# Mutating a nanobody against a YlxR domain-containing protein

A phenylalanine sits among the charged side chains of a helix near the C-terminus of the YlxR domain-containing protein from Luteimicrobium subarcticum. That protein was the target for the nanobody followed here. All structures and outcomes are computational predictions, and none comes from an assay.

Target sequence: MSYAPHESAPRTGSSGLPTSDDRRSQGPVGPAGPVRTCIGCRERVPRSDLVRLVVRQDGAPALVVDAACRMPGRGAWLHPRVRCLELAERRHAFTRALRHSGPLDTDDVRRFVAEHQE

Starting nanobody: QVQLQESGGGLVQAGGSLRLSCAASGGTFSYFTMGWFRQAPGKEREFVAASTGSGRSTYYADSVRGRFTISRDNAKNTVYLEMNSLKPEDTAVYYCAAISLFTSRVPRPSEYDFWGQGTQVTVSS

Backbone model:
Amino acid sequence: MSYAPHESAPRTGSSGLPTSDDRRSQGPVGPAGPVRTCIGCRERVPRSDLVRLVVRQDGAPALVVDAACRMPGRGAWLHPRVRCLELAERRHAFTRALRHSGPLDTDDVRRFVAEHQE
Amino acid sequence: QVQLQESGGGLVQAGGSLRLSCAASGGTFSYFTMGWFRQAPGKEREFVAASTGSGRSTYYADSVRGRFTISRDNAKNTVYLEMNSLKPEDTAVYYCAAISLFTSRVPRPSEYDFWGQGTQVTVSS
């Protein structure tokens, strides 16, 4: 309901929800689907309310938005709103959760959040 | 898990108009950058248009700029391609695609992970 629109007729077998790419967000699966914790506000909400963030290492390390949940590696989940981004940045939550030390380019996440603000 | 289904293709005379639709399921549609590609027989698939999740940023290939308009209705989980002033050169199978990463530039074809089955557009002279 809060997450999934109707499925069209897919050609392929589905590889269900991958559990290997988000061990911290492996919360219980309820009737509305899996829940995740927003790394900013710390609320547990349906995954469909959040966007997945991962570190991309090709070139300067960057925090990128993985809207399709297809990138390998450790992920974090965020409400796409400024308050949650600012809370996560202030707490250095991305470096801790994604196990990345050093500078991290966040421009793509900021632009994504700005596009989804009213 | 994202699934895409195109519709609205068909035969149209040069100078005519056609609107393609692409219904999406899986994921949160408003987070996806959506794109349209086309492939004519014997040619490589080429970029046509893209729209970021909010619809605030749109991108067009030079060959369609001013004639085609991409739009989306996030309440219906659908992206559209309005095609006007059609030319025989626009004849192709048109594919809807969704990108796995957010980007504020014209996405490369290799960045799209989800593809529809395609819908044929034929423009007769």

Each mutant was made from the best design so far, called the baseline, and compared with it. Residues are numbered sequentially along each chain, without an antibody numbering scheme.

## 1. S30I

The S30I variant of the binder was predicted to lose affinity. The mutation replaced a small polar side chain in CDR1 with a branched hydrophobic one. Neither version could be placed reliably on the target, so no contacts explained the loss. The starting design remained the baseline.

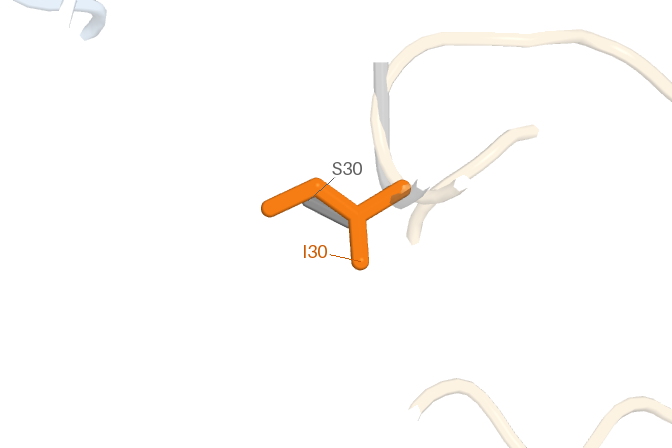
S30I with no target residue near enough to draw; in the close-ups, old side chains are gray, new ones orange and target residues blue. Each close-up shows one of several predicted models, with close polar atoms joined by dashes; the discussion ignores those that don't recur across predictions.

## 2. Y31K

Y31K was expected to leave the nanobody less able to bind the target. A flexible, positively charged lysine took the place of an aromatic ring in CDR1. The binding geometry was still uncertain, leaving the cause open, and the mutation was dropped.

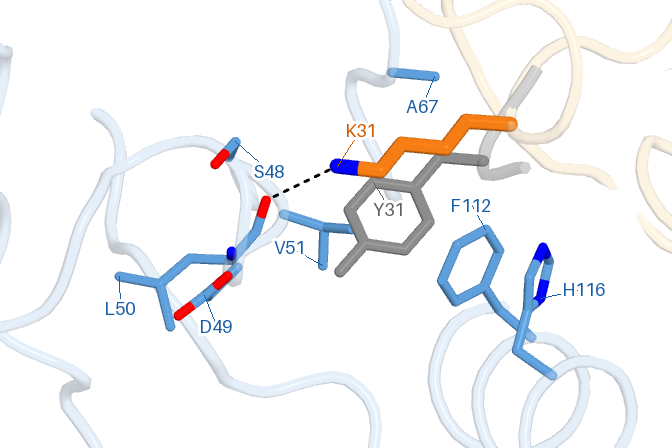
Y31K with target residues including D49, L50, V51 and F112.

## 3. Y31F

For Y31F, the prediction was strongly favorable. Removing the tyrosine hydroxyl gave the nanobody a well-defined position on the target, with the F31 ring against target L50, V51, P80 and F112. These residues form a nonpolar patch, which probably suits a plain ring better than a hydroxyl or a charge that must shed water to enter. This mutant became the baseline.

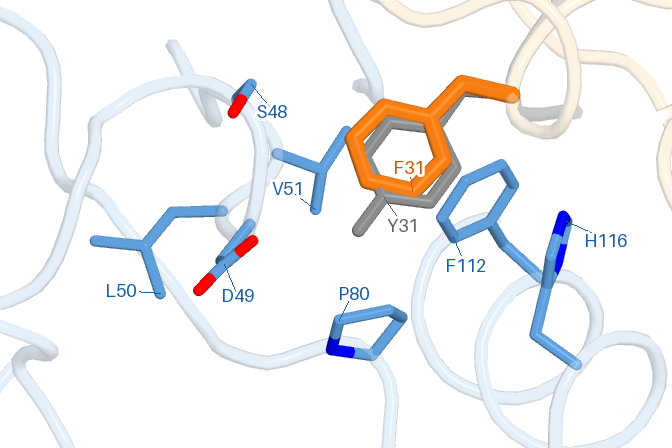
Y31F with target residues including L50, V51, P80 and F112.

## 4. S104I

According to the model, S104I likely diminished binding. The CDR3 serine lay against target R111, and so did the isoleucine. The added hydrophobic bulk found no new partner, though the contacts did not show why it did harm. Serine stayed.

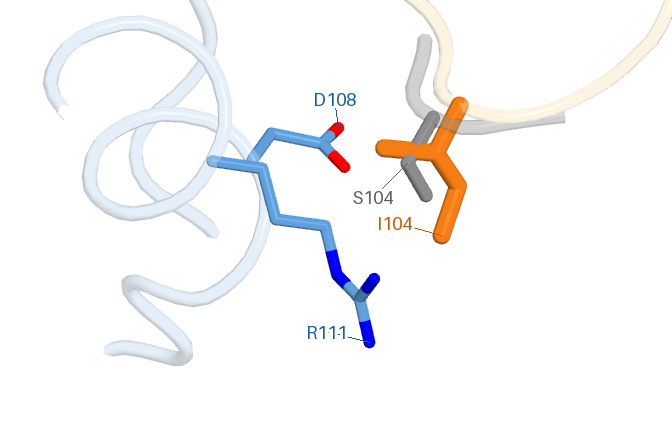
S104I beside target D108 and R111.

## 5. F102L

The F102L mutant lost predicted affinity. In CDR3, F102 had formed a backbone hydrogen bond with target V65 and nestled against V65, D108, R111 and F112. Leucine kept only the contact with target F112, and the nanobody shifted. Binder R56 lost its hydrogen bond to the backbone of target E115, binder S100 its backbone bond to target A68, and binder S104 its contact with target R111.

The broad ring seemed to brace the wider interface in a way that the smaller leucine could not. F102 was retained.

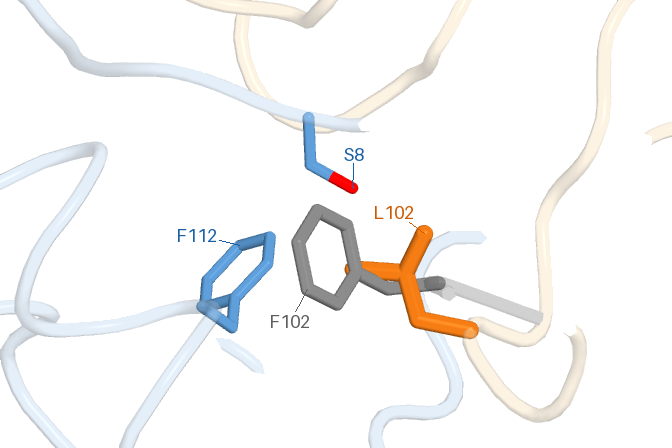
F102L with target S8 and F112, the old binder laid onto the new pose.

## 6. S104Y

S104Y was computed to make the nanobody a poorer binder. Tyrosine rested against target R111 as serine had, but the pose moved and binder R56 lost its hydrogen bond to the backbone of target E115. The large ring may have been hard to fit beside the target helix. The baseline still carried Y31F alone.

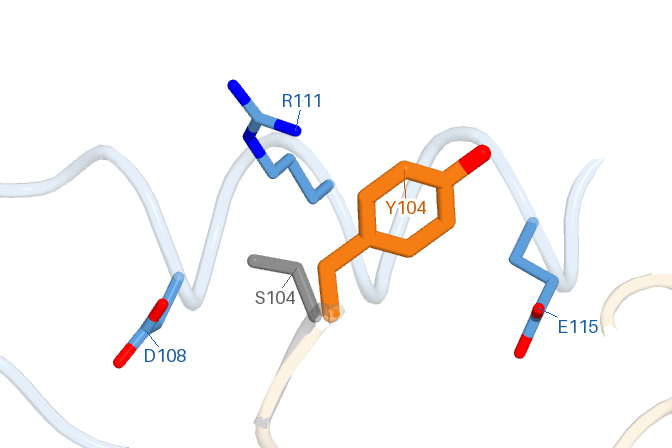
S104Y beside target D108, R111 and E115.

## 7. F114I

The modelled effect of F114I on binding was favorable. Near the end of CDR3, phenylalanine had touched target A68 and R70, whereas isoleucine touched only R70. Losing a contact does not itself explain a gain, but a compact hydrophobic group may have fitted better along the nonpolar stem of the arginine. The baseline became Y31F+F114I.

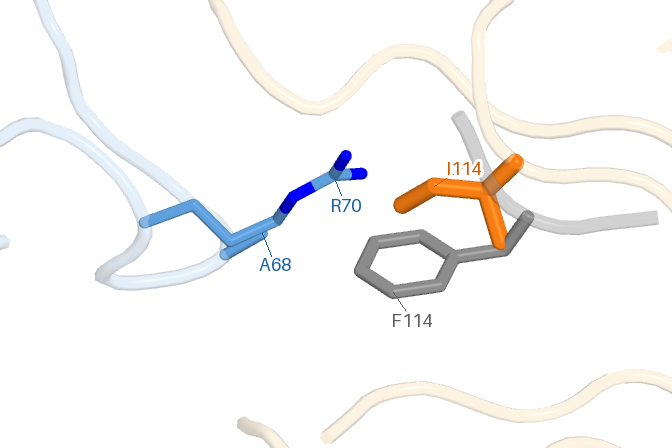
F114I beside target A68 and R70.

## 8. F31Y

By the model's account, the reversion F31Y likely weakened binding a great deal. Tyrosine kept the ring's contacts with target L50, V51, P80 and F112, reached H116 and formed hydrogen bonds to the backbone of D49 and L50. The backbone of binder G53 also gained a bond to target E115.

These additions did not account for the loss. One possibility is that burying the hydroxyl cost more than its hydrogen bonds repaid, since it can already make such bonds with water. F31 stayed.

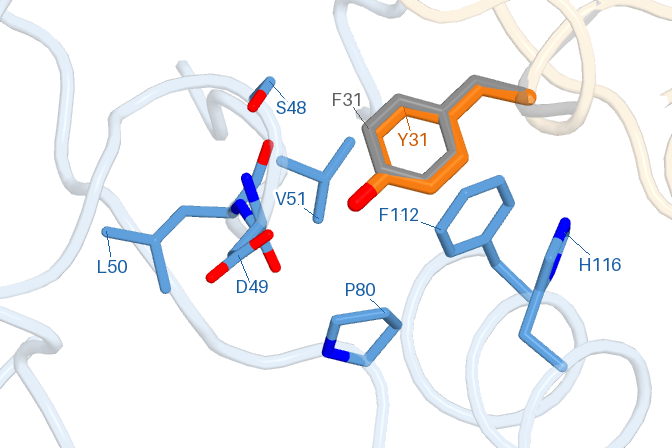
F31Y with target residues including D49, L50, F112 and H116, the old binder laid onto the new pose.

## 9. S100M

The S100M variant suffered a large drop in predicted affinity. In CDR3, the backbone of S100 had been hydrogen-bonded to the backbones of target A67 and A68. Methionine reached target A68, R70 and M71 but kept only the bond to A67, while binder S104 lost both its backbone and side-chain bonds to target D108. The longer side chain probably disturbed the close approach that backbone pairing requires, and the mutant was set aside.

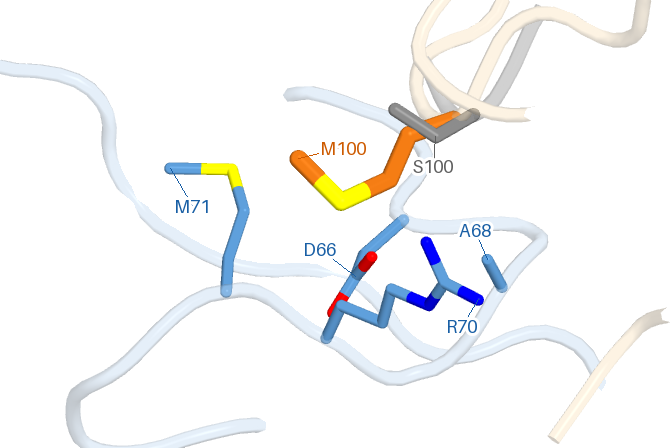
S100M among target D66, A68, R70 and M71.

## 10. I114D

I114D was expected to leave the nanobody far less able to bind. Aspartate replaced the packing against target R70 with a salt bridge. Elsewhere, binder S57 gained a hydrogen bond to target E115, and binder S104 gained one to target R111 while losing its bonds to D108.

Opposite charges attract, but both must give up some water to pair, so the salt bridge may have been worth less than the nonpolar contact it displaced. Isoleucine was kept.

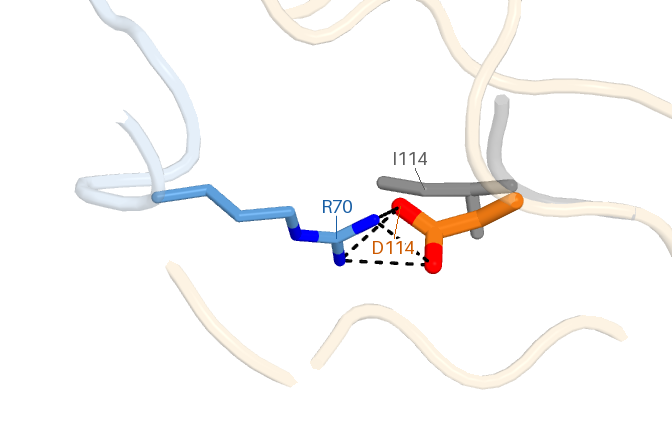
I114D beside target R70, the old binder laid onto the new pose.

## 11. S104Q

For S104Q, the computed outcome was unfavorable. In this baseline, S104 lay against target D108 and R111, hydrogen-bonding to both through its backbone and to D108 through its hydroxyl. Glutamine kept only the packing against R111. Aliphatic, aromatic and polar replacements had now all fared worse, suggesting that serine's small size mattered. The baseline was unchanged.

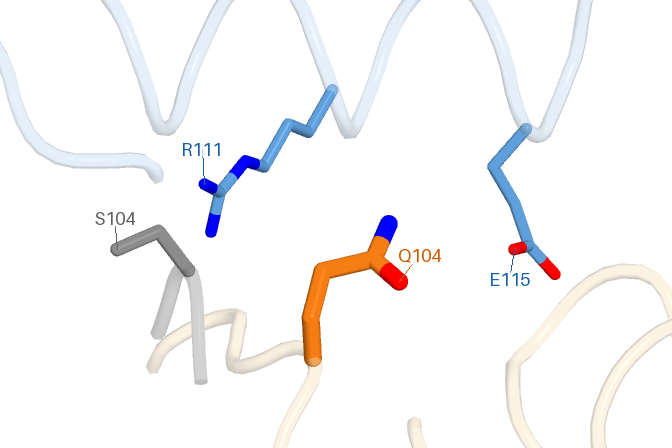
S104Q with target R111 and E115, the old binder laid onto the new pose.

## 12. S100V

The model indicated that S100V likely diminished binding sharply. Like methionine, valine kept the backbone bond to target A67 and lost the one to A68, and binder S104 again lost its bonds to target D108. Even a modest branched side chain appeared to unsettle this stretch of CDR3, so S100 remained.

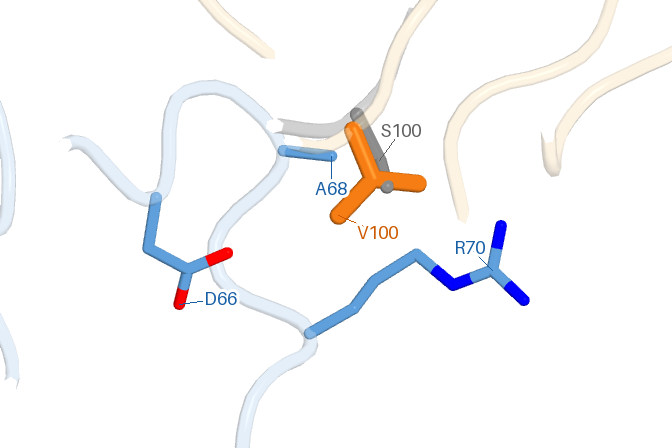
S100V among target D66, A68 and R70.

## 13. L101F

The L101F variant was predicted to gain affinity. This CDR3 leucine had leaned on target D66 and M71, while phenylalanine only grazed V64, V65 and A67. Over in CDR2, the backbone of binder G53 gained a hydrogen bond to target E115.

The ring's own contacts were too light to explain the gain, which may instead have come from a subtle change in how the loops were seated. Y31F+L101F+F114I became the baseline.

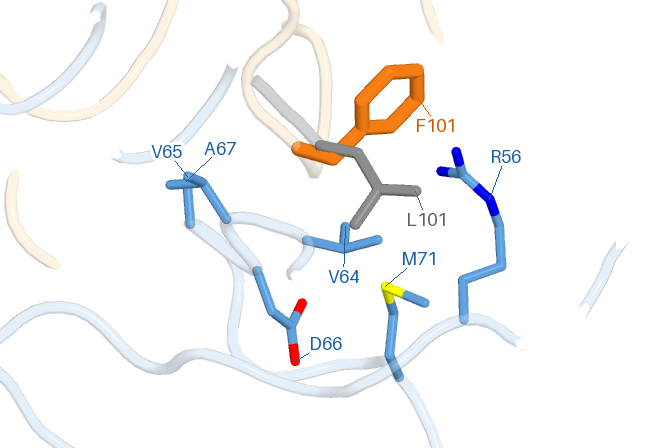
L101F with target residues including V64, V65, D66, A67 and M71.

## 14. I114T

I114T was computed to leave the nanobody much less able to bind. Threonine formed a hydrogen bond with target R70 in place of isoleucine's packing, and the backbones of binder G53 and S54 lost their bonds to target E115. Threonine is branched like isoleucine but smaller and polar. Taken with the aspartate result, this suggested that nonpolar surface mattered more here than a polar bond. I114 stayed.

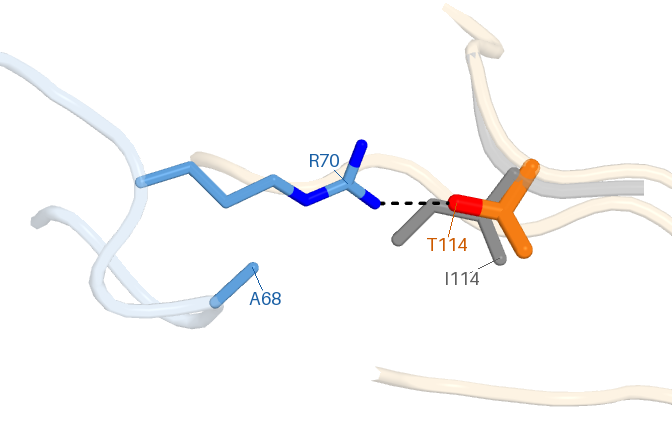
I114T beside target A68 and R70.

## 15. F31Y

On the newer baseline, the prediction for F31Y was strongly unfavorable. Tyrosine kept target V51 and F112 and reached H116, but lost L50 and P80. Hydrogen bonds disappeared between binder T28 and target S48, and from binder T52 and G53 to target E115, although the backbone of binder D113 gained one to target R70. The hydroxyl again seemed ill suited to the nonpolar patch, and phenylalanine was retained.

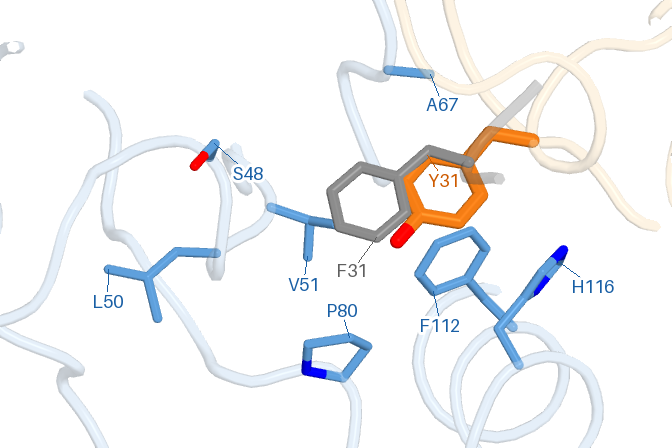
F31Y with target residues including L50, V51, P80, F112 and H116.

## 16. F31L

From what the model said, F31L likely reduced binding severely. Phenylalanine had sat against target L50, V51, P80 and F112, but with leucine the nanobody could no longer be placed with confidence. Hydrophobicity alone was apparently insufficient, and the patch probably also needed the size and flat face of the ring. The baseline stood.

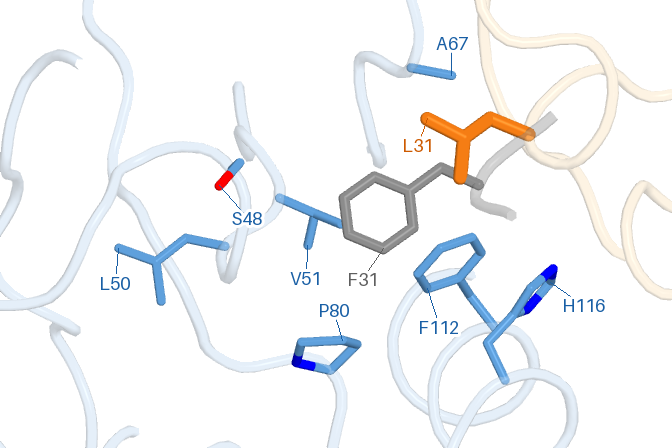
F31L with target residues including L50, V51, P80 and F112.

## 17. F32A

The F32A mutant showed a steep loss of predicted affinity. In CDR1, F32 had rested on target A67 and A68, whereas alanine merely brushed A67. The pose shifted: binder T28 and S30 lost their hydrogen bonds to target S48 and H116, respectively, and binder F31 lost target L50 while picking up H116. New contacts from binder R56 to target E115 and from binder F101 to target R56 evidently did not compensate. The F32 ring probably helped hold CDR1 in position, and it was kept.

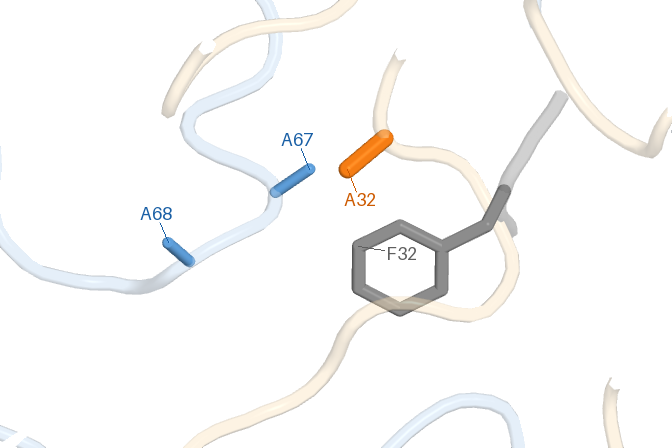
F32A beside target A67 and A68.

## The final design and what the target favors

The best design was Y31F+L101F+F114I. It was predicted to bind far better than the starting nanobody, and its interface was modelled with confidence.

Final nanobody: QVQLQESGGGLVQAGGSLRLSCAASGGTFSFFTMGWFRQAPGKEREFVAASTGSGRSTYYADSVRGRFTISRDNAKNTVYLEMNSLKPEDTAVYYCAAISFFTSRVPRPSEYDIWGQGTQVTVSS

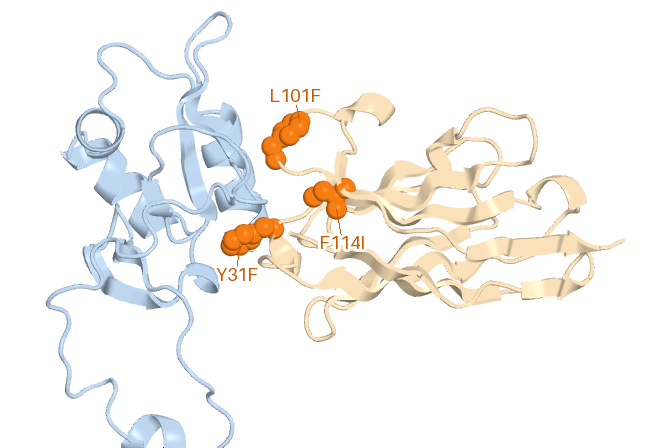
The whole final complex, with the target pale blue, the binder pale orange and the side chains that differ from the start as orange spheres.

The predictions favored an interface built on phenylalanines: binder F31 on the target patch of L50, V51, P80 and F112, binder F32 over target A67 and A68, and binder F102 between target V65 and the helix bearing D108, R111 and F112. Phenylalanine was also preferred to leucine at binder position 101, despite little direct contact, and isoleucine was the best side chain tried at position 114, against target R70.

Around these, the predictions favored small serines at binder positions 100 and 104, the first pairing its backbone with target A67 and A68 and the second bonding to target D108. Binder T52, G53 and S54 held target E115 through hydrogen bonds, though no mutant tested them.

The changes to avoid, as modelled, were a hydroxyl, a charge or loss of the ring at binder position 31, smaller side chains at 32 and 102, larger ones at 100 and 104, and polar ones at 114, even when they offered a new hydrogen bond or salt bridge.